The target was the sulfur carrier protein ThiS from Marinomonas, a small protein of thiamine biosynthesis.

Target sequence: MNIILNDEAFHFAGGTLLDLLAVLGKPIEGVAIAINQSIVPKSIWAETLLETDAQVFIFESIAGG

The starting design was a 90-residue minibinder: PNKQDVKDHIQIELDLVIELKNLPKSDIKRRKRIIREIKLIENYLKEEVEQSEDAREVVIEEIEIIKKKYPGDSKPIKNFIRMLEEIVNQ

Modelled complex:
Amino acid sequence: MNIILNDEAFHFAGGTLLDLLAVLGKPIEGVAIAINQSIVPKSIWAETLLETDAQVFIFESIAGG
Amino acid sequence: PNKQDVKDHIQIELDLVIELKNLPKSDIKRRKRIIREIKLIENYLKEEVEQSEDAREVVIEEIEIIKKKYPGDSKPIKNFIRMLEEIVNQ
Repeated sequence: MNIILNDEAFHFAGGTLLDLLAVLGKPIEGVAIAINQSIVPKSIWAETLLETDAQVFIFESIAGG
Repeated sequence: PNKQDVKDHIQIELDLVIELKNLPKSDIKRRKRIIREIKLIENYLKEEVEQSEDAREVVIEEIEIIKKKYPGDSKPIKNFIRMLEEIVNQ
């Protein structure tokens, strides 16, 4: 499936937000995720399935190193 | 875990405010992206404080930490502190 990740098309095999972070090699700490203009709390990332053409923003703390 | 999530988002927004402060005004696309991200986190913080006393306490604690770290600092950081204070004093 294709999603829109940080304003760019990204091919994703499907799954949850945790699966997406794992594919991207990103940590859970210091990361915020928004889907379609709404922040998704970390407590539901393991249950949040991505859909085709979802607008996903992933932002990270610079201080998190 | 909700307390840590609130704390993390405050820190992320502070880092974004500092990045925006240092970003050349000619970099319009990146500035617009950061402004959007800041607003998304602000809306999240407003909702969490409204729904949770624990979230409110975390924001209060973070305000004091930021004030100590950036005393008499630049206008963007002062405005960020003011925004956090408005959120908790609703």

The site centered on target strands bearing A32, A34, F57 and F59, bordered by loops that included N6–D7, Q37–S43 and S61–A63. The binder met it with its first two helices. All structures and outcomes here were computed, and none was tested by experiment. Each candidate carried one substitution and was compared with the parent sequence, the best design up to that point.

## Candidate 1

Predicted binding under I to V at position 12 was essentially preserved. In helix 1, I12 had rested against target G30, V31 and S61, whereas the shorter valine only grazed G30, A32 and F59. New contacts from binder D5 and D15 may have offset the looser fit. The parent sequence was kept.

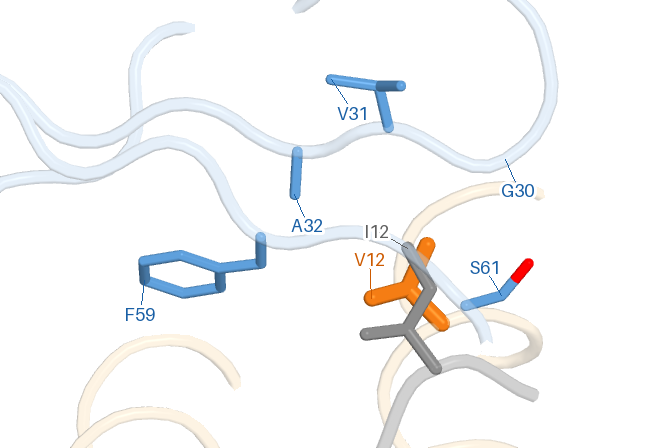
I to V at position 12 near target G30, V31, A32, F59 and S61, with the old side chain gray, the new one orange and target residues blue. Dashes in these pictures mark polar contacts in a single prediction; some don't hold up in repeat predictions, and the text doesn't count them.

## Candidate 2

What D to E at position 8 produced was little change in modelled binding. The longer acid in helix 1 kept the salt bridge to target K42 and added a hydrogen bond to the G30 backbone. That bond brought no evident benefit, and D8 stayed.

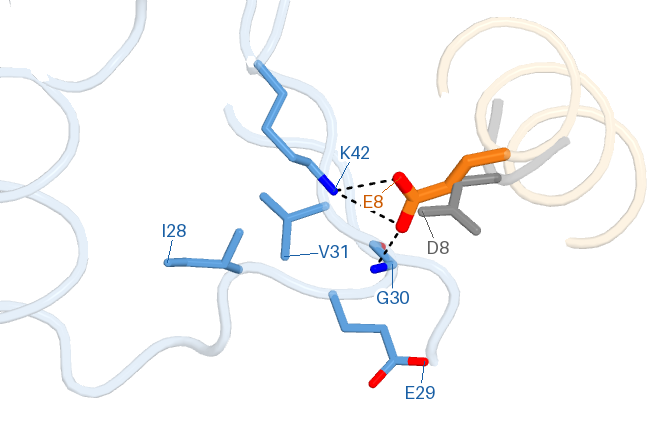
D to E at position 8, with target G30 and K42.

## Candidate 3

For H to L at position 9, expected affinity improved over the parent sequence. The helix 1 histidine had only skimmed target A32 and I39, but leucine packed against I39, plausibly a better match for that nonpolar side chain. Binder P1 and D5 also settled against target P41, and D5 hydrogen-bonded to the S43 backbone. This candidate became the parent sequence.

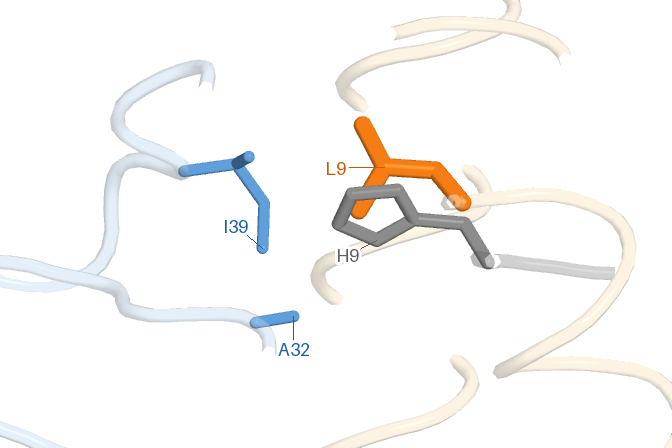
H to L at position 9, with target A32 and I39.

## Candidate 4

Predicted binding under L to W at position 40 was impaired. From helix 2, L40 had lain against target Q37, I39 and F59, and tryptophan reached A34 as well. However, binder P1 left target P41, and D5 lost its hydrogen bonds to S43. The bulky ring probably shifted the binder at the expense of these distant contacts. L40 was retained.

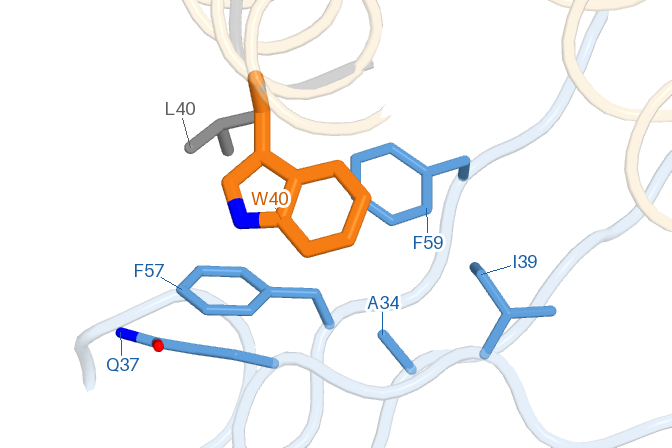
L to W at position 40, with the old binder laid onto the new pose beside target A34, Q37, I39, F57 and F59.

## Candidate 5

D to E at position 8, now alongside L9, left computed binding about the same. Glutamate again paired with target K42 and reached the G30 backbone. The extra length appeared to be neutral in this background too, and it was not adopted.

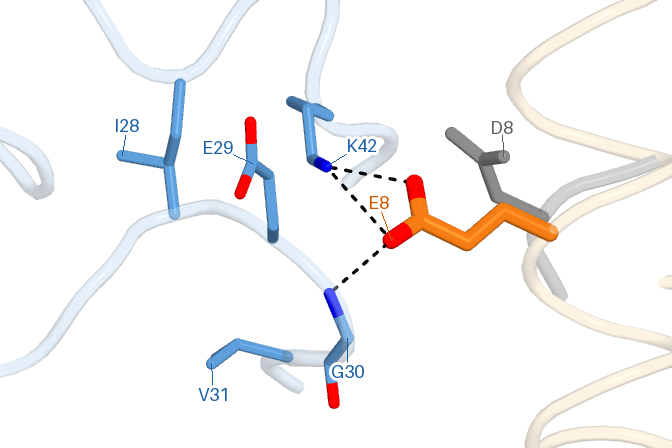
D to E at position 8 in the L9 background, with target G30 and K42.

## Candidate 6

With Y to S at position 44, expected affinity fell far below that of the parent sequence. Serine still touched target I39 from helix 2, as tyrosine had, but binder P1 and D5 came away from P41, and D5 lost its bond to the S43 backbone. The large ring may have helped seat the binder against this loop. Y44 stayed.

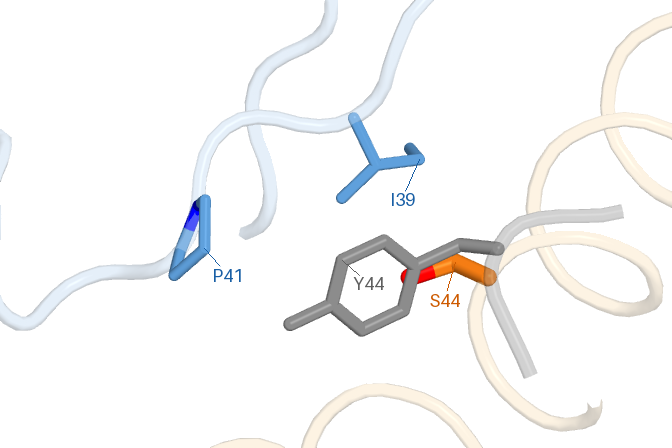
Y to S at position 44, with target I39 and P41.

## Candidate 7

Modelled binding under E to K at position 37 was impaired. Both side chains lay against target F59 from helix 2, but binder R33 lost its packing on N6 and its hydrogen bond to the I58 backbone. A positive charge one turn from that arginine may have unsettled it. The substitution was dropped.

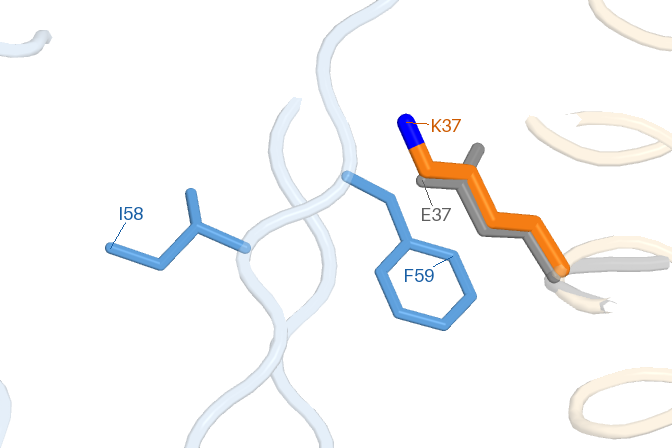
E to K at position 37, with target I58 and F59.

## Candidate 8

What D to N at position 5 produced was much weaker predicted binding. D5, early in helix 1, had packed against target P41 and hydrogen-bonded to the side chain and backbone of S43. Asparagine merely brushed that loop, and contacts from binder P1, R33 and L40 were also lost. The carboxylate, a stronger hydrogen-bond acceptor than the amide, seemed to anchor the helix and was kept.

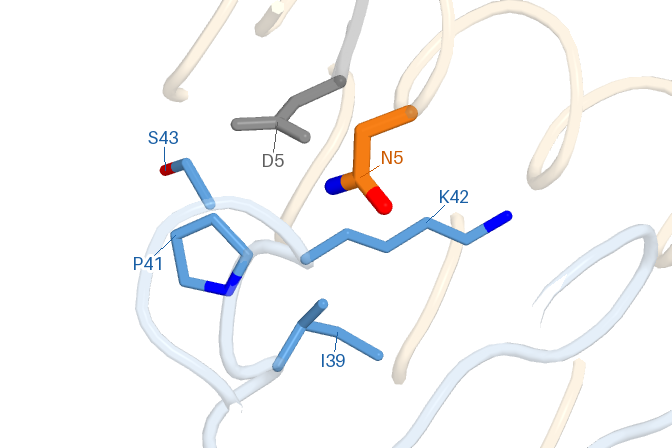
D to N at position 5, with target I39, P41, K42 and S43.

## Candidate 9

For D to N at position 8, expected affinity barely departed from the parent sequence. The neutral amide gave up the salt bridge and hardly reached target K42, while binder D5 gained packing against S43. The bridge apparently contributed little, as is common for ion pairs exposed to water. The parent sequence was unchanged.

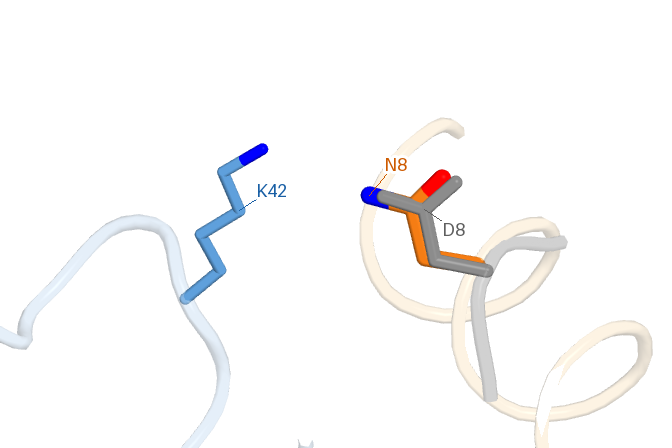
D to N at position 8, with target K42.

## Candidate 10

Predicted binding under D to E at position 15 was reduced. Aspartate had rested on target S61 from helix 1, and glutamate added hydrogen bonds to S61 and the backbone of I62 and A63. Binder L9 and I12 also gained packing, but D5 lost its hold on P41 and S43. The longer side chain seemed to trade away a more valuable anchor, and D15 stayed.

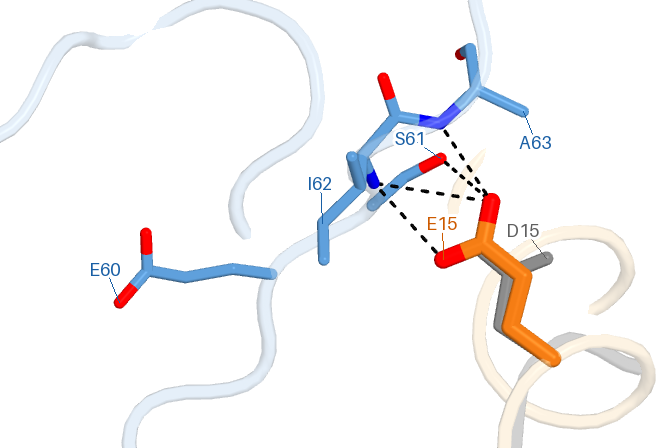
D to E at position 15, with the old binder laid onto the new pose beside target S61, I62 and A63.

## Candidate 11

E to G at position 37 produced much tighter modelled binding. Glutamate had lain against target F59, which glycine scarcely touched. Instead, binder R33 and R36 closed onto that ring while I41 left it, and D5 gained packing against S43. Although glycine usually destabilizes helices, removing a long, charged side chain probably made room for F59, which lysine would not have done. This became the parent sequence.

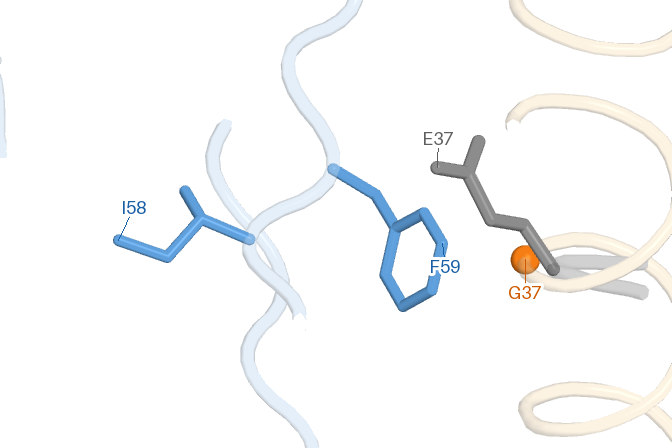
E to G at position 37, with target I58 and F59.

## Candidate 12

For L to F at position 40, expected affinity stayed level with the parent sequence. Phenylalanine kept leucine's contacts with target Q37, I39 and F59 and extended to A34 and F57. Unlike tryptophan in the earlier parent sequence, it appeared to fit without disturbing other contacts, but the wider coverage brought no clear gain. L40 remained.

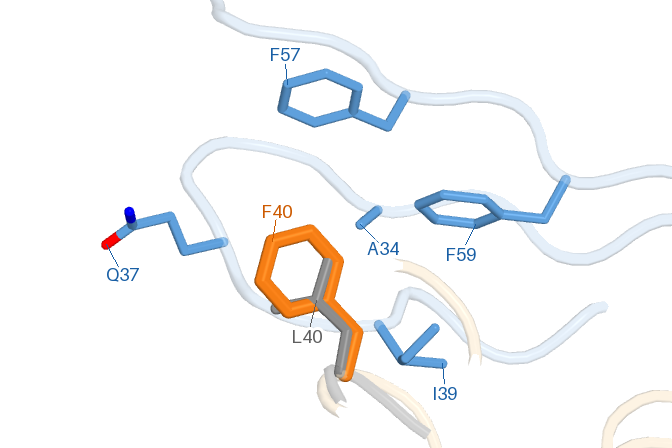
L to F at position 40, with target A34, Q37, I39, F57 and F59.

## Candidate 13

Computed binding under Y to G at position 44 was impaired. Tyrosine by now covered both target I39 and P41, whereas glycine made no lasting contact. Binder I41 also lost I39, R33 lost F59, and R30 lost a hydrogen bond to the E60 backbone. As with serine, the missing ring seemed to loosen the wider interface. Y44 was kept.

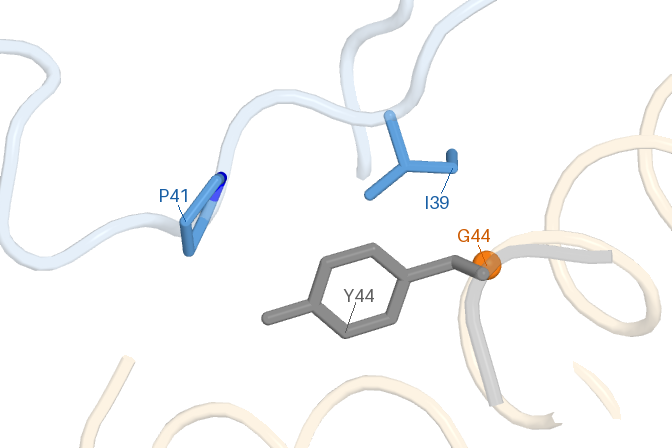
Y to G at position 44, with target I39 and P41.

## Candidate 14

What I to Q at position 41 produced was far weaker predicted binding. In helix 2, isoleucine had packed against target I39, while glutamine only grazed A32 and I39. A polar amide was probably a poor partner for this nonpolar patch, and the substitution was discarded.

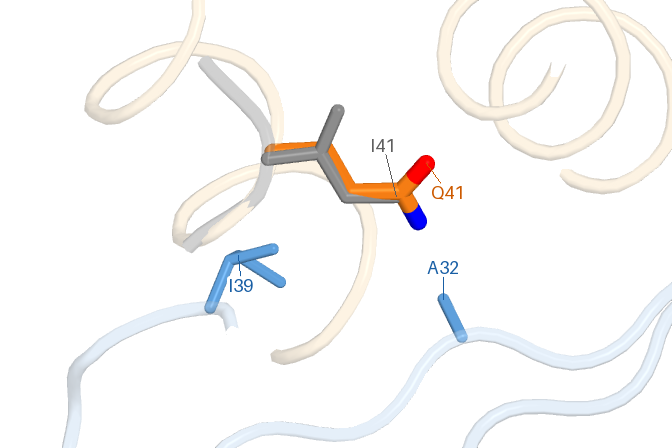
I to Q at position 41, with target A32 and I39.

## Candidate 15

With Y to D at position 44, expected affinity declined. Aspartate reached target I39 but not P41, and binder R33 and I41 lost their packing on F59 and I39, respectively. A short, charged side chain apparently could not replace the ring's broad surface. The parent sequence stood.

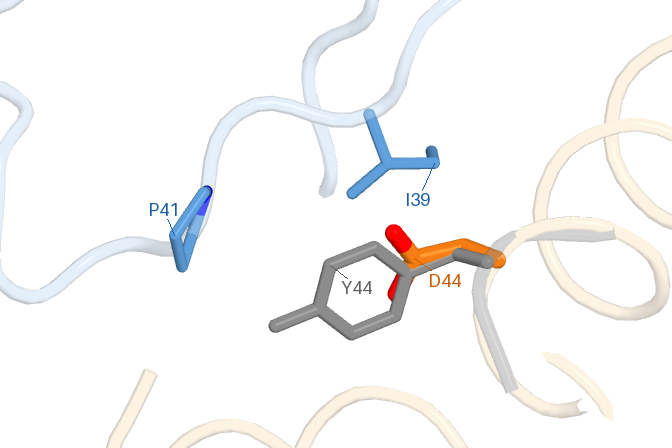
Y to D at position 44, with target I39 and P41.

## Candidate 16

Modelled binding under P to Y at position 1 was weakened. The binder's N-terminal proline had sat against target P41, but tyrosine found no stable partner, although binder N2 picked up S43. The compact, rigid proline probably suited this edge better, and it was retained.

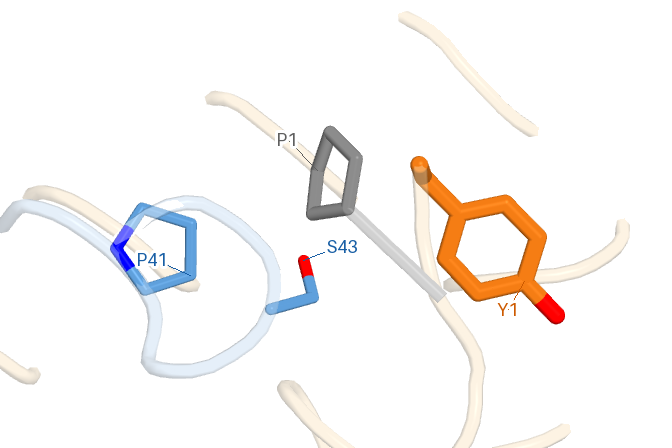
P to Y at position 1, with target P41 and S43.

## Candidate 17

R to H at position 33 produced tighter predicted binding. Like arginine, histidine packed against target N6 and F59 from helix 2 and hydrogen-bonded to the I58 backbone, while binder R30 lost its bond to the E60 backbone. The contacts did not explain the gain, though a less flexible side chain may have been cheaper to hold in place. This became the parent sequence.

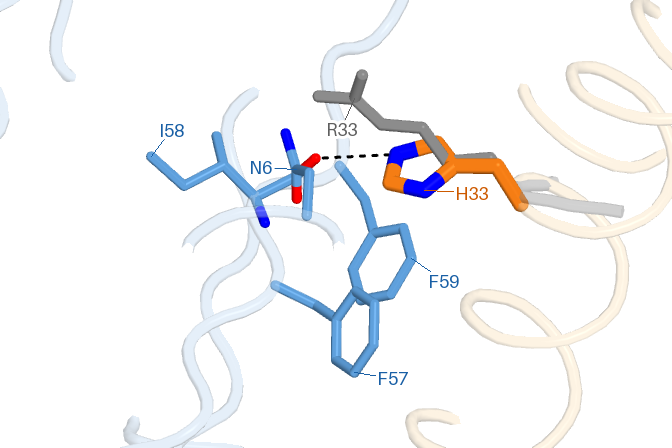
R to H at position 33, with target N6, F57, I58 and F59.

## Candidate 18

For I to Q at position 41, now alongside H33, expected affinity declined. This time glutamine did pack against target I39, as isoleucine had, and binder K29 formed a salt bridge with target E8. The result suggested that the contact needed to be nonpolar as well as close. I41 stayed.

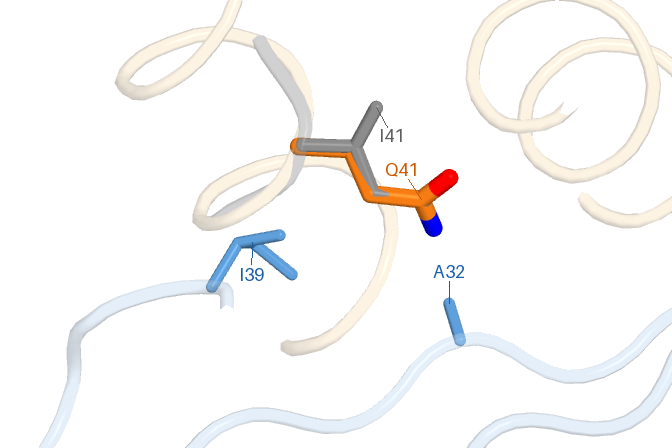
I to Q at position 41 in the H33 background, with target A32 and I39.

## Candidate 19

Predicted binding under R to K at position 36 was roughly preserved. Lysine kept the helix 2 packing against target F57 and F59 but lost the salt bridge to D7, while binder K29 paired with target E8. Either the lost bridge mattered little or the new one compensated. R36 was kept.

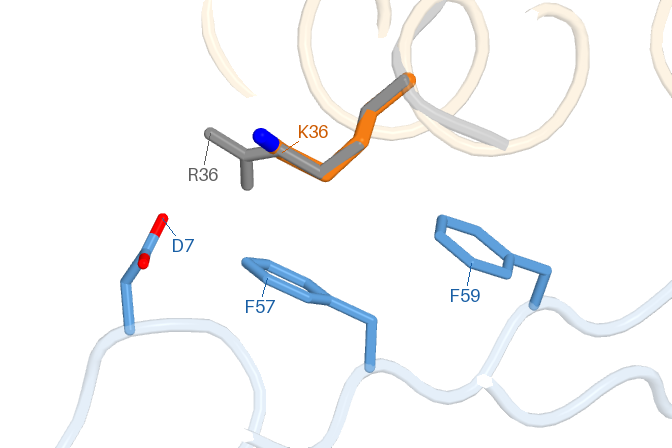
R to K at position 36, with target D7, F57 and F59.

## The resulting design

The best design carried H to L at position 9, E to G at position 37 and R to H at position 33. It was predicted to bind far better than the start, with a confidently modelled interface.

Final sequence: PNKQDVKDLIQIELDLVIELKNLPKSDIKRRKHIIRGIKLIENYLKEEVEQSEDAREVVIEEIEIIKKKYPGDSKPIKNFIRMLEEIVNQ

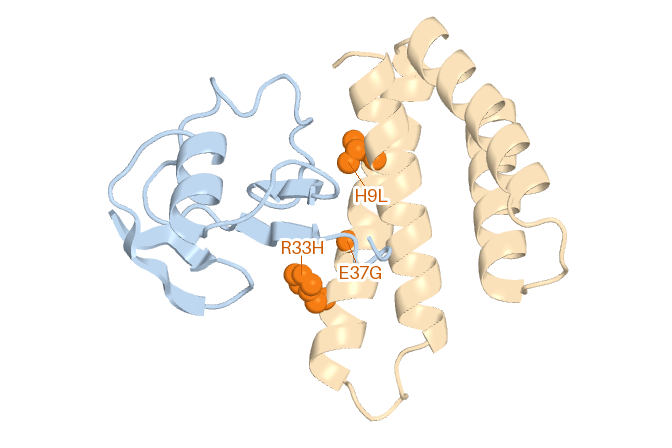
The final complex, with the target pale blue, the binder pale orange and the side chains that differ from the start as orange spheres.

The predictions favored nonpolar cover for target I39, supplied by binder L9, L40, I41 and Y44. Position 40 accepted leucine or phenylalanine, position 41 preferred isoleucine to glutamine, and position 44 did best with its aromatic ring. Around target F59, they favored glycine at binder position 37, histidine at 33, and arginine or lysine at 36.

At the target's P41–S43 loop, they favored binder P1 and especially the hydrogen-bonding aspartate at position 5. Positions 8 and 12 tolerated the conservative changes tried, and the salt bridges to target K42 and D7 each appeared dispensable.

The predictions argued against small or polar replacements in the I39 cluster, lysine at binder position 37, asparagine at 5 and tyrosine at 1. They also disfavored tryptophan at 40 and glutamate at 15, larger side chains that gained local contacts while D5 lost its hold on target S43.